Scientist: The target is an XRE family transcriptional regulator from Thermanaerovibrio acidaminovorans.

Target sequence: MRHGERIRRARLKAKMEQGELARRIGISQAFLSRIETGKRGCSSEILERAARALGVGLEELCSPGDDPVRESLEEILRDPEVQVYLRRLRGNGDRGRLEELKCRVREAILGLDLDARKPSDGEI

Starting minibinder: SPYSKRLNNMTQKEFIKLGEFIMDELGIPKKTEEAKKKFKEELGKDDYTNSEMIKVSFKFFRKNLGPDAGSQFGLVFEDLKNQ

A model of the two together, with the target as the first chain:
Amino acid sequence: MRHGERIRRARLKAKMEQGELARRIGISQAFLSRIETGKRGCSSEILERAARALGVGLEELCSPGDDPVRESLEEILRDPEVQVYLRRLRGNGDRGRLEELKCRVREAILGLDLDARKPSDGEI
Amino acid sequence: SPYSKRLNNMTQKEFIKLGEFIMDELGIPKKTEEAKKKFKEELGKDDYTNSEMIKVSFKFFRKNLGPDAGSQFGLVFEDLKNQ
Repeated sequence: MRHGERIRRARLKAKMEQGELARRIGISQAFLSRIETGKRGCSSEILERAARALGVGLEELCSPGDDPVRESLEEILRDPEVQVYLRRLRGNGDRGRLEELKCRVREAILGLDLDARKPSDGEI
Repeated sequence: SPYSKRLNNMTQKEFIKLGEFIMDELGIPKKTEEAKKKFKEELGKDDYTNSEMIKVSFKFFRKNLGPDAGSQFGLVFEDLKNQ
């Protein structure tokens, strides 16, 4: 559940300090920090209080359709240096190596076995 | 996309391990262990959201491992779809 990133985004838009929002909601700043970073969920009562304190509709904090990670990745892909790198790859640079890297990272993400103890042979 | 779901749900500890894995795959051995220590320190400065961890990591790779490494970090996530 991604309520926390929506709360954080709305709070930053409102230029409100985390401690101030926590005070208005009636929770500790540490508790709010964990909600905002996704380390814990929050009750519908806390969400309603947050919406009221921030001056936004509850739906702005509750929509499950957002993908903040995708938004950050799209922003990175538009970065000028990334675009220069992409143009260089069109000149037949290390595109094959990049595709191999993507494949290995994809496997790591989906497998979640990121244990550093696994042997790292030259044949991987 | 299962990638996007996984990345949105990763803990900070898991994300640090993913970044360290990517550093190893980039193959910069002399800088890699020092970079891993600094990376862990940088991501530990705050309780970042997952989207913020991605942005911080991109800037970290660019600054500490070079512009090509930064671009490669961003591009390994370009396909959030299946094969």

Every structure and outcome here comes from a computer model of the interface, not from measurement.

Would the binder hold more weakly or strongly with histidine in place of Ser4 and tryptophan in place of Ser71?

Colleague: Far more weakly, the predictions say. His4 keeps the hydrogen bond to target Asp67, and Trp71 adds contact with target Glu81. But binder Asp68 loses target Tyr85 and Arg88, perhaps displaced by the bulky tryptophan.

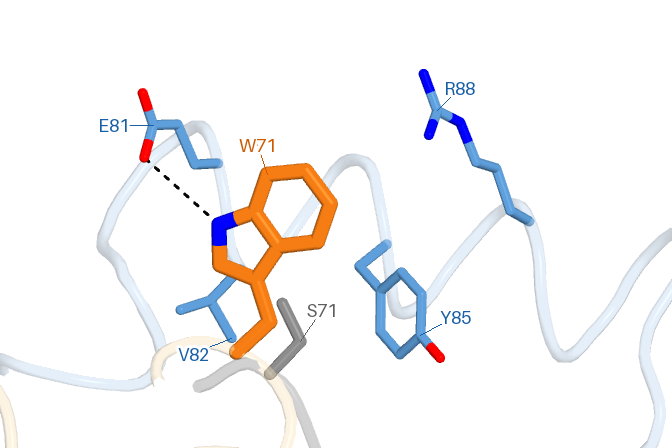
Tryptophan (orange) in place of binder Ser71 (gray), with target Glu81, Val82, Tyr85 and Arg88 (blue). The close-ups each come from a single predicted structure, whose polar contacts are dashed; a bond that most other predictions lack is treated as absent in the text.

Scientist: What's the likely effect of asparagine in place of Ser51 and lysine in place of Arg62?

Colleague: A predicted loss in binding. Lys62 keeps the salt bridges to target Asp79 and Glu81, while Asn51 loses hydrogen bonds to target Glu5 and Ser72, which may be the cost.

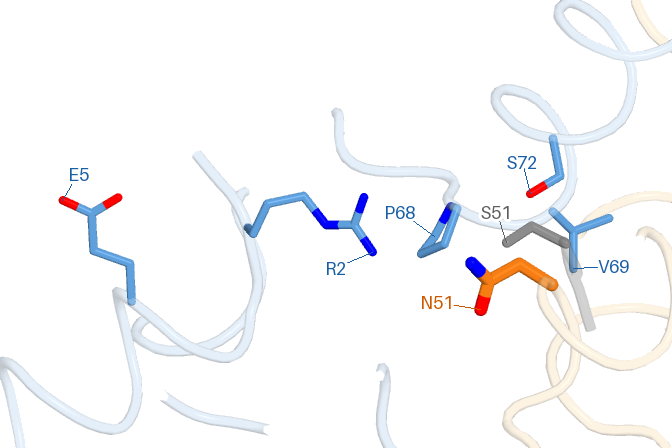
Asparagine in place of binder Ser51, with target Glu5, Pro68 and Ser72.

Scientist: How do phenylalanine in place of Leu7 and leucine in place of Glu78 affect how favorable binding is?

Colleague: Computed favorability goes up, and this variant becomes the baseline. Phe7 keeps target Val69 and Ile109 and also reaches Leu73. Leu78 stays against target Leu77, giving up a salt bridge to Lys102. Fuller hydrophobic packing may help, but the binder also shifts, and neither change is isolated.

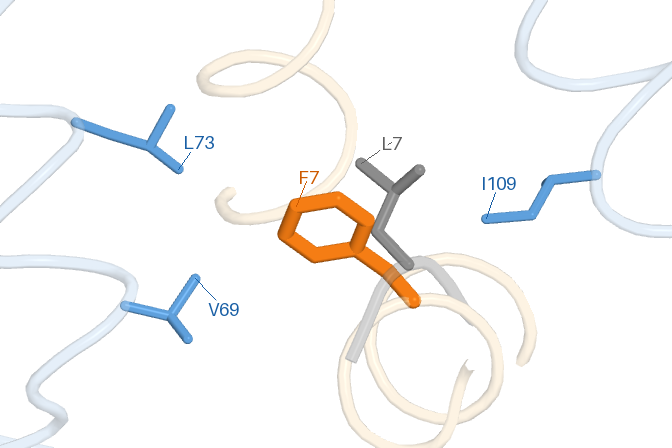
Phenylalanine in place of binder Leu7, with target Val69, Leu73 and Ile109.

Scientist: Should glutamate in place of both Arg6 and Phe58 go forward?

Colleague: No; predicted binding suffers badly, and the binder can't be placed reliably. Arg6 lies against target Ile109 and Leu114, and Phe58 against target Ile76, Asp79 and Val82. Carboxylates probably suit neither patch, one being greasy and the other greasy and acidic.

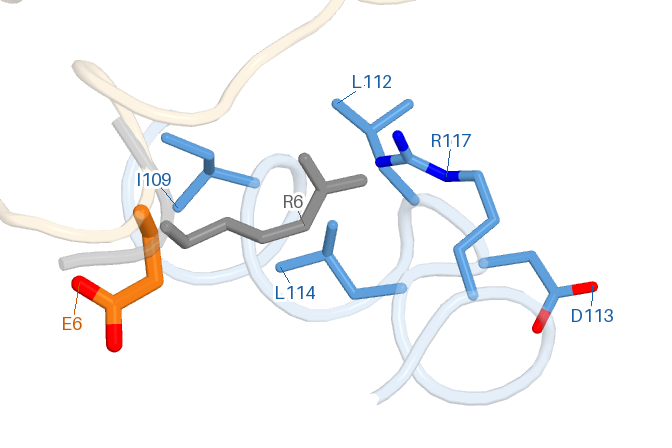
Glutamate in place of binder Arg6, overlaid on the baseline pose, with target Ile109, Leu112 and Leu114.

Scientist: Would glycine in place of Leu26 and phenylalanine in place of Leu75 strengthen the grip?

Colleague: No, the modelled grip is much weaker, with no dependable arrangement. Leu26 covers target Leu101, and Leu75 meets target Tyr85 and Leu86. Glycine may loosen its helix, and the ring may not fit.

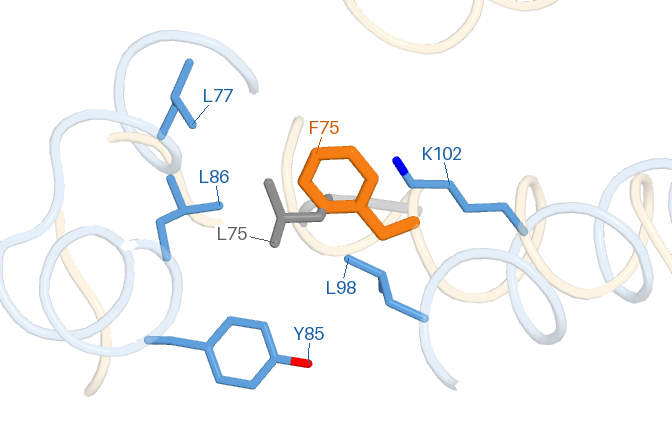
Phenylalanine in place of binder Leu75, overlaid on the baseline pose, with target Tyr85 and Leu86.

Scientist: Do tyrosine in place of Lys17 and valine in place of Ser71 reduce affinity?

Colleague: Yes, predicted affinity decreases. Tyr17 still touches target Leu112, and Val71 adds target Glu81, but binder Phe58 and Leu75 lose target Val82 and Leu86 respectively. With the tryptophan variant, this suggests little room at position 71.

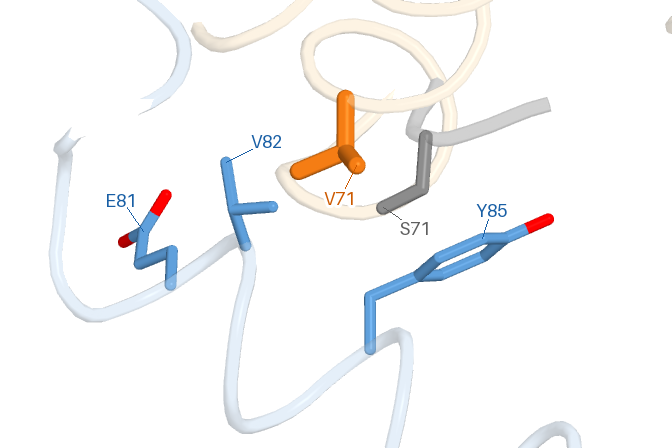
Valine in place of binder Ser71, with target Glu81, Val82 and Tyr85.

Scientist: Is binding weaker or stronger with lysine in place of Arg6 and valine in place of Leu26?

Colleague: Probably neither; it's computed as roughly equal, so the baseline stays. Lys6 trades a hydrogen bond to target Leu112's backbone for a salt bridge to Asp113, and Val26 still covers target Leu101.

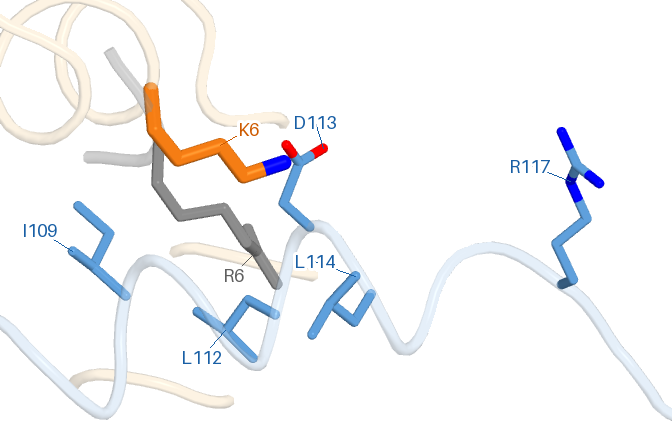
Lysine in place of binder Arg6, with target Ile109, Leu112 and Asp113.

Scientist: What should I expect from glutamate in place of Asp68 and methionine in place of Gln72?

Colleague: No real difference in predicted binding, so neither is kept. Glu68 switches its salt bridge from target Arg88 to Arg97. Met72 loses the hydrogen bond to target Tyr85 but reaches Arg97, Leu98 and Leu101, plausibly an even trade.

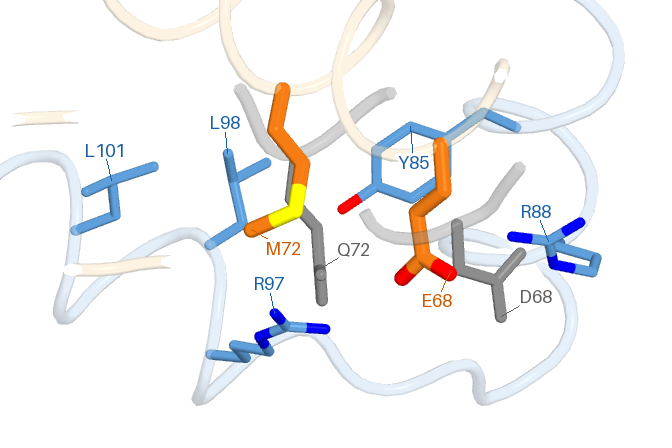
Methionine and glutamate in place of binder Gln72 and Asp68, with target Tyr85, Arg88 and Arg97.

Scientist: How does favorability respond to aspartate in place of Leu18 and methionine in place of Phe58?

Colleague: It drops steeply in the model, leaving no trustworthy complex. Aspartate would put a charge where Leu18 meets target Val105 and Ile109, and methionine may replace the ring poorly against target Ile76 and Val82. Either could be responsible.

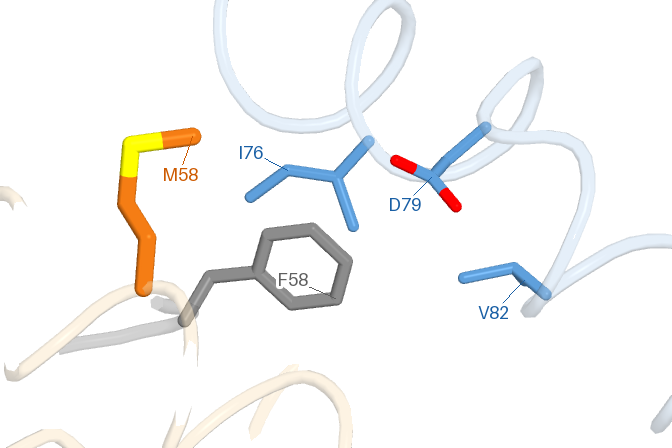
Methionine in place of binder Phe58, overlaid on the baseline pose, with target Ile76, Asp79 and Val82.

Scientist: Are isoleucine in place of Tyr3 and lysine in place of Arg62 worth keeping?

Colleague: Yes; they boost predicted binding and join the baseline. Ile3 keeps target Arg106 and Leu110 and adds Ile109, extending the hydrophobic contact. Lys62 pairs with target Asp79 and Glu81, where the previous baseline's arginine reaches only Asp79. Lys62 also appears in the weaker Asn51 variant, so it doesn't guarantee a gain.

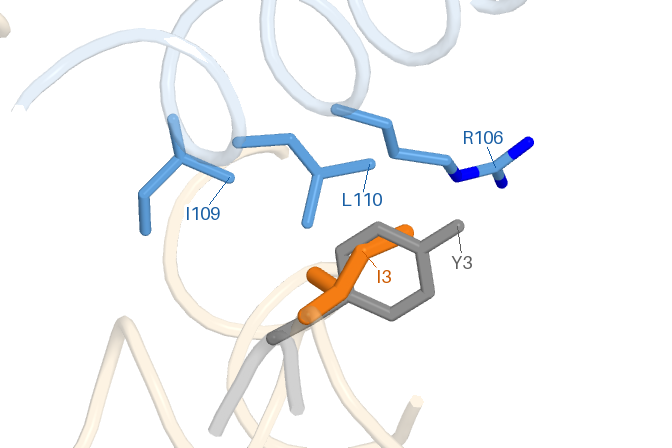
Isoleucine in place of binder Tyr3, with target Arg106, Ile109 and Leu110.

Scientist: Would methionine in place of Asn50 and leucine in place of Ile54 tighten the hold?

Colleague: No, modelled binding stays about level, and the baseline stands. Leu54 keeps target Leu73 but loses Val69, which binder Met50 picks up, possibly compensating.

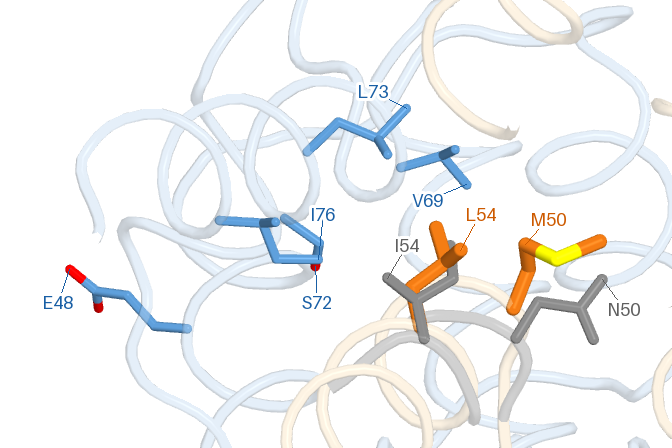
Leucine and methionine in place of binder Ile54 and Asn50, with target Val69 and Leu73.

Scientist: Do phenylalanine in place of Glu25 and lysine in place of Ile54 lower affinity?

Colleague: Yes, expected affinity falls sharply. Phe25 gains target Arg97 and Glu100 but forfeits the salt bridge to Arg104. Lys54 loses target Leu73 and only grazes Val69, probably because charge suits that nonpolar patch poorly.

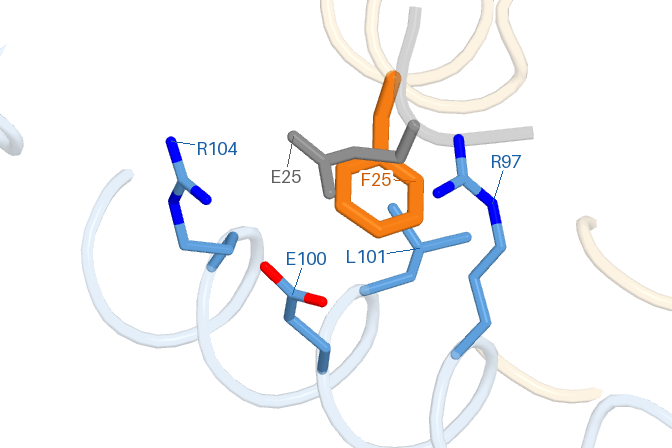
Phenylalanine in place of binder Glu25, with target Arg97, Glu100, Leu101 and Arg104.

Scientist: Would a variant with arginine in place of Gln72 and aspartate in place of Leu80 bind more weakly or strongly?

Colleague: Much more weakly by prediction, and its placement is uncertain. In the baseline, Gln72 hydrogen-bonds to target Tyr85, and Leu80 rests on target Val105, Arg106 and Ile109. Burying aspartate there is probably costly, and Arg72 might be repelled by nearby target arginines.

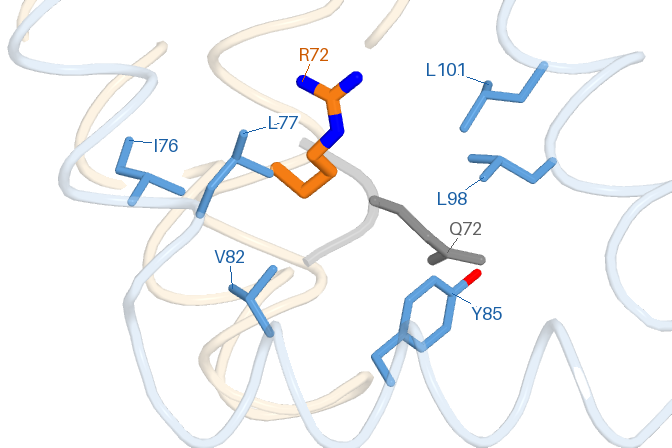
Arginine in place of binder Gln72, overlaid on the baseline pose, with target Tyr85 and Leu98.

Scientist: What's the likely result of lysine in place of Arg6 and glutamate in place of Asp46?

Colleague: Much the same computed binding, so neither goes forward. Lys6 preserves the contact with target Ile109, while Glu46, in a loop, merely brushes target Arg8, where aspartate has no steady partner.

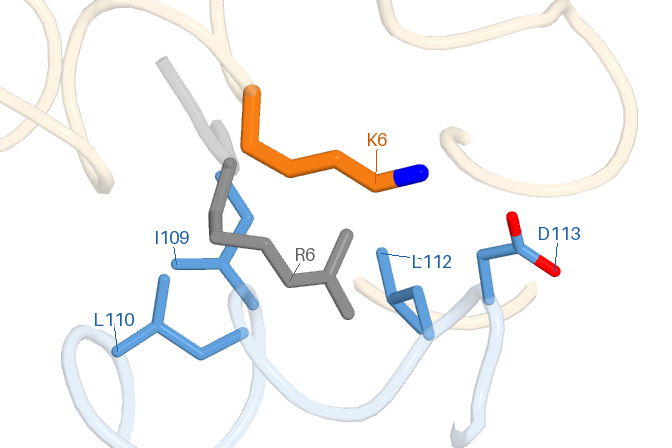
Lysine in place of binder Arg6, with target Ile109, Leu112 and Asp113.

Scientist: What happens to favorability with phenylalanine in place of Tyr48 and asparagine in place of Glu52?

Colleague: It's essentially unaffected in the model, and the baseline stays. Position 48 loses a backbone hydrogen bond to target Arg52, and position 52 its salt bridge to target Arg49, suggesting these polar links contribute little.

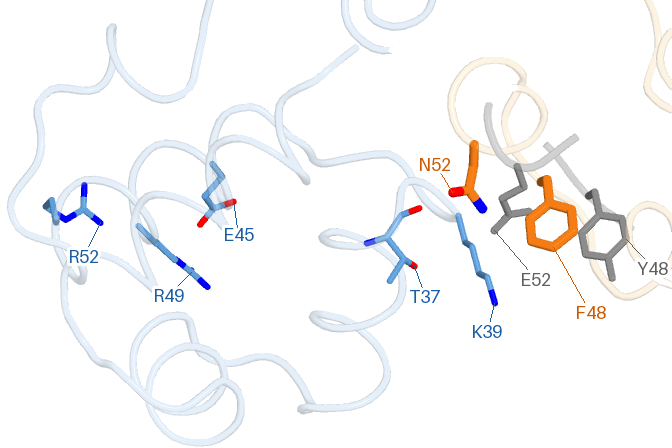
Asparagine and phenylalanine in place of binder Glu52 and Tyr48, with target Glu45, Arg49 and Arg52.

Scientist: Should asparagine in place of Arg6 and isoleucine in place of Gln72 go forward?

Colleague: They're optional and aren't kept; predicted binding seems unaffected. Asn6 still touches target Ile109, adding a hydrogen bond to its backbone and contact with Leu114. Ile72 stays against target Tyr85 but loses that hydrogen bond and the Leu98 contact.

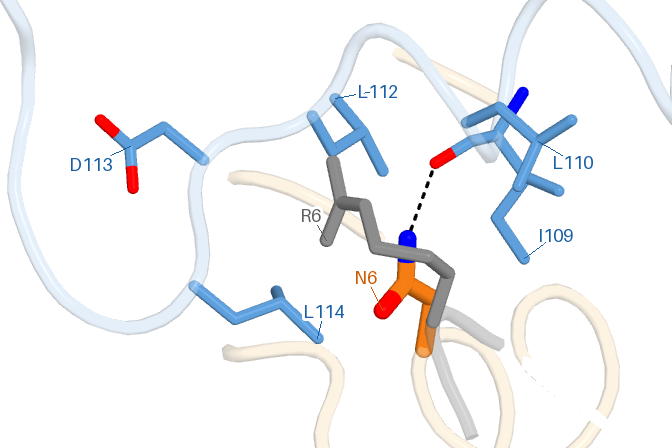
Asparagine in place of binder Arg6, with target Ile109 and Leu114.

Scientist: Which design is best overall?

Colleague: The one carrying Ile3, Phe7, Lys62 and Leu78. It is predicted to bind far better than the start, with a confidently modelled interface.

Final sequence: SPISKRFNNMTQKEFIKLGEFIMDELGIPKKTEEAKKKFKEELGKDDYTNSEMIKVSFKFFKKNLGPDAGSQFGLVFLDLKNQ

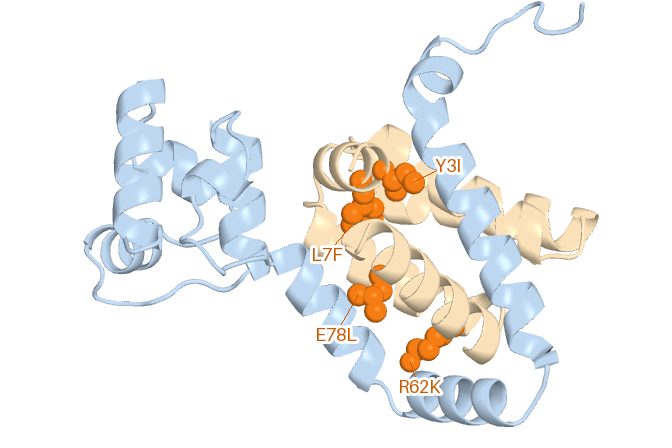
The final complex, with the target pale blue, the binder pale orange and side chains differing from the start as orange spheres.

Scientist: What does this target want from a binder?

Colleague: The predictions favor hydrophobic coverage of its helices. Binder Ile3, Phe7, Leu18 and Leu80 gather around target Ile109, binder Phe7 and Ile54 cover target Val69 and Leu73, and binder Phe58 and Leu75 span target Ile76 to Leu86. They favor complementary charges alongside: binder Glu25 facing target Arg104, and binder Lys62 facing target Asp79 and Glu81.

On the binder, small serines seem preferable at 51 and 71, while 6, 48, 52 and 72 tolerate some substitution. The predictions argue against charge at 18, 54, 58 or 80, glycine at 26 and a ring at 25 or 75. Because the changes come in pairs, each single-position preference remains an inference.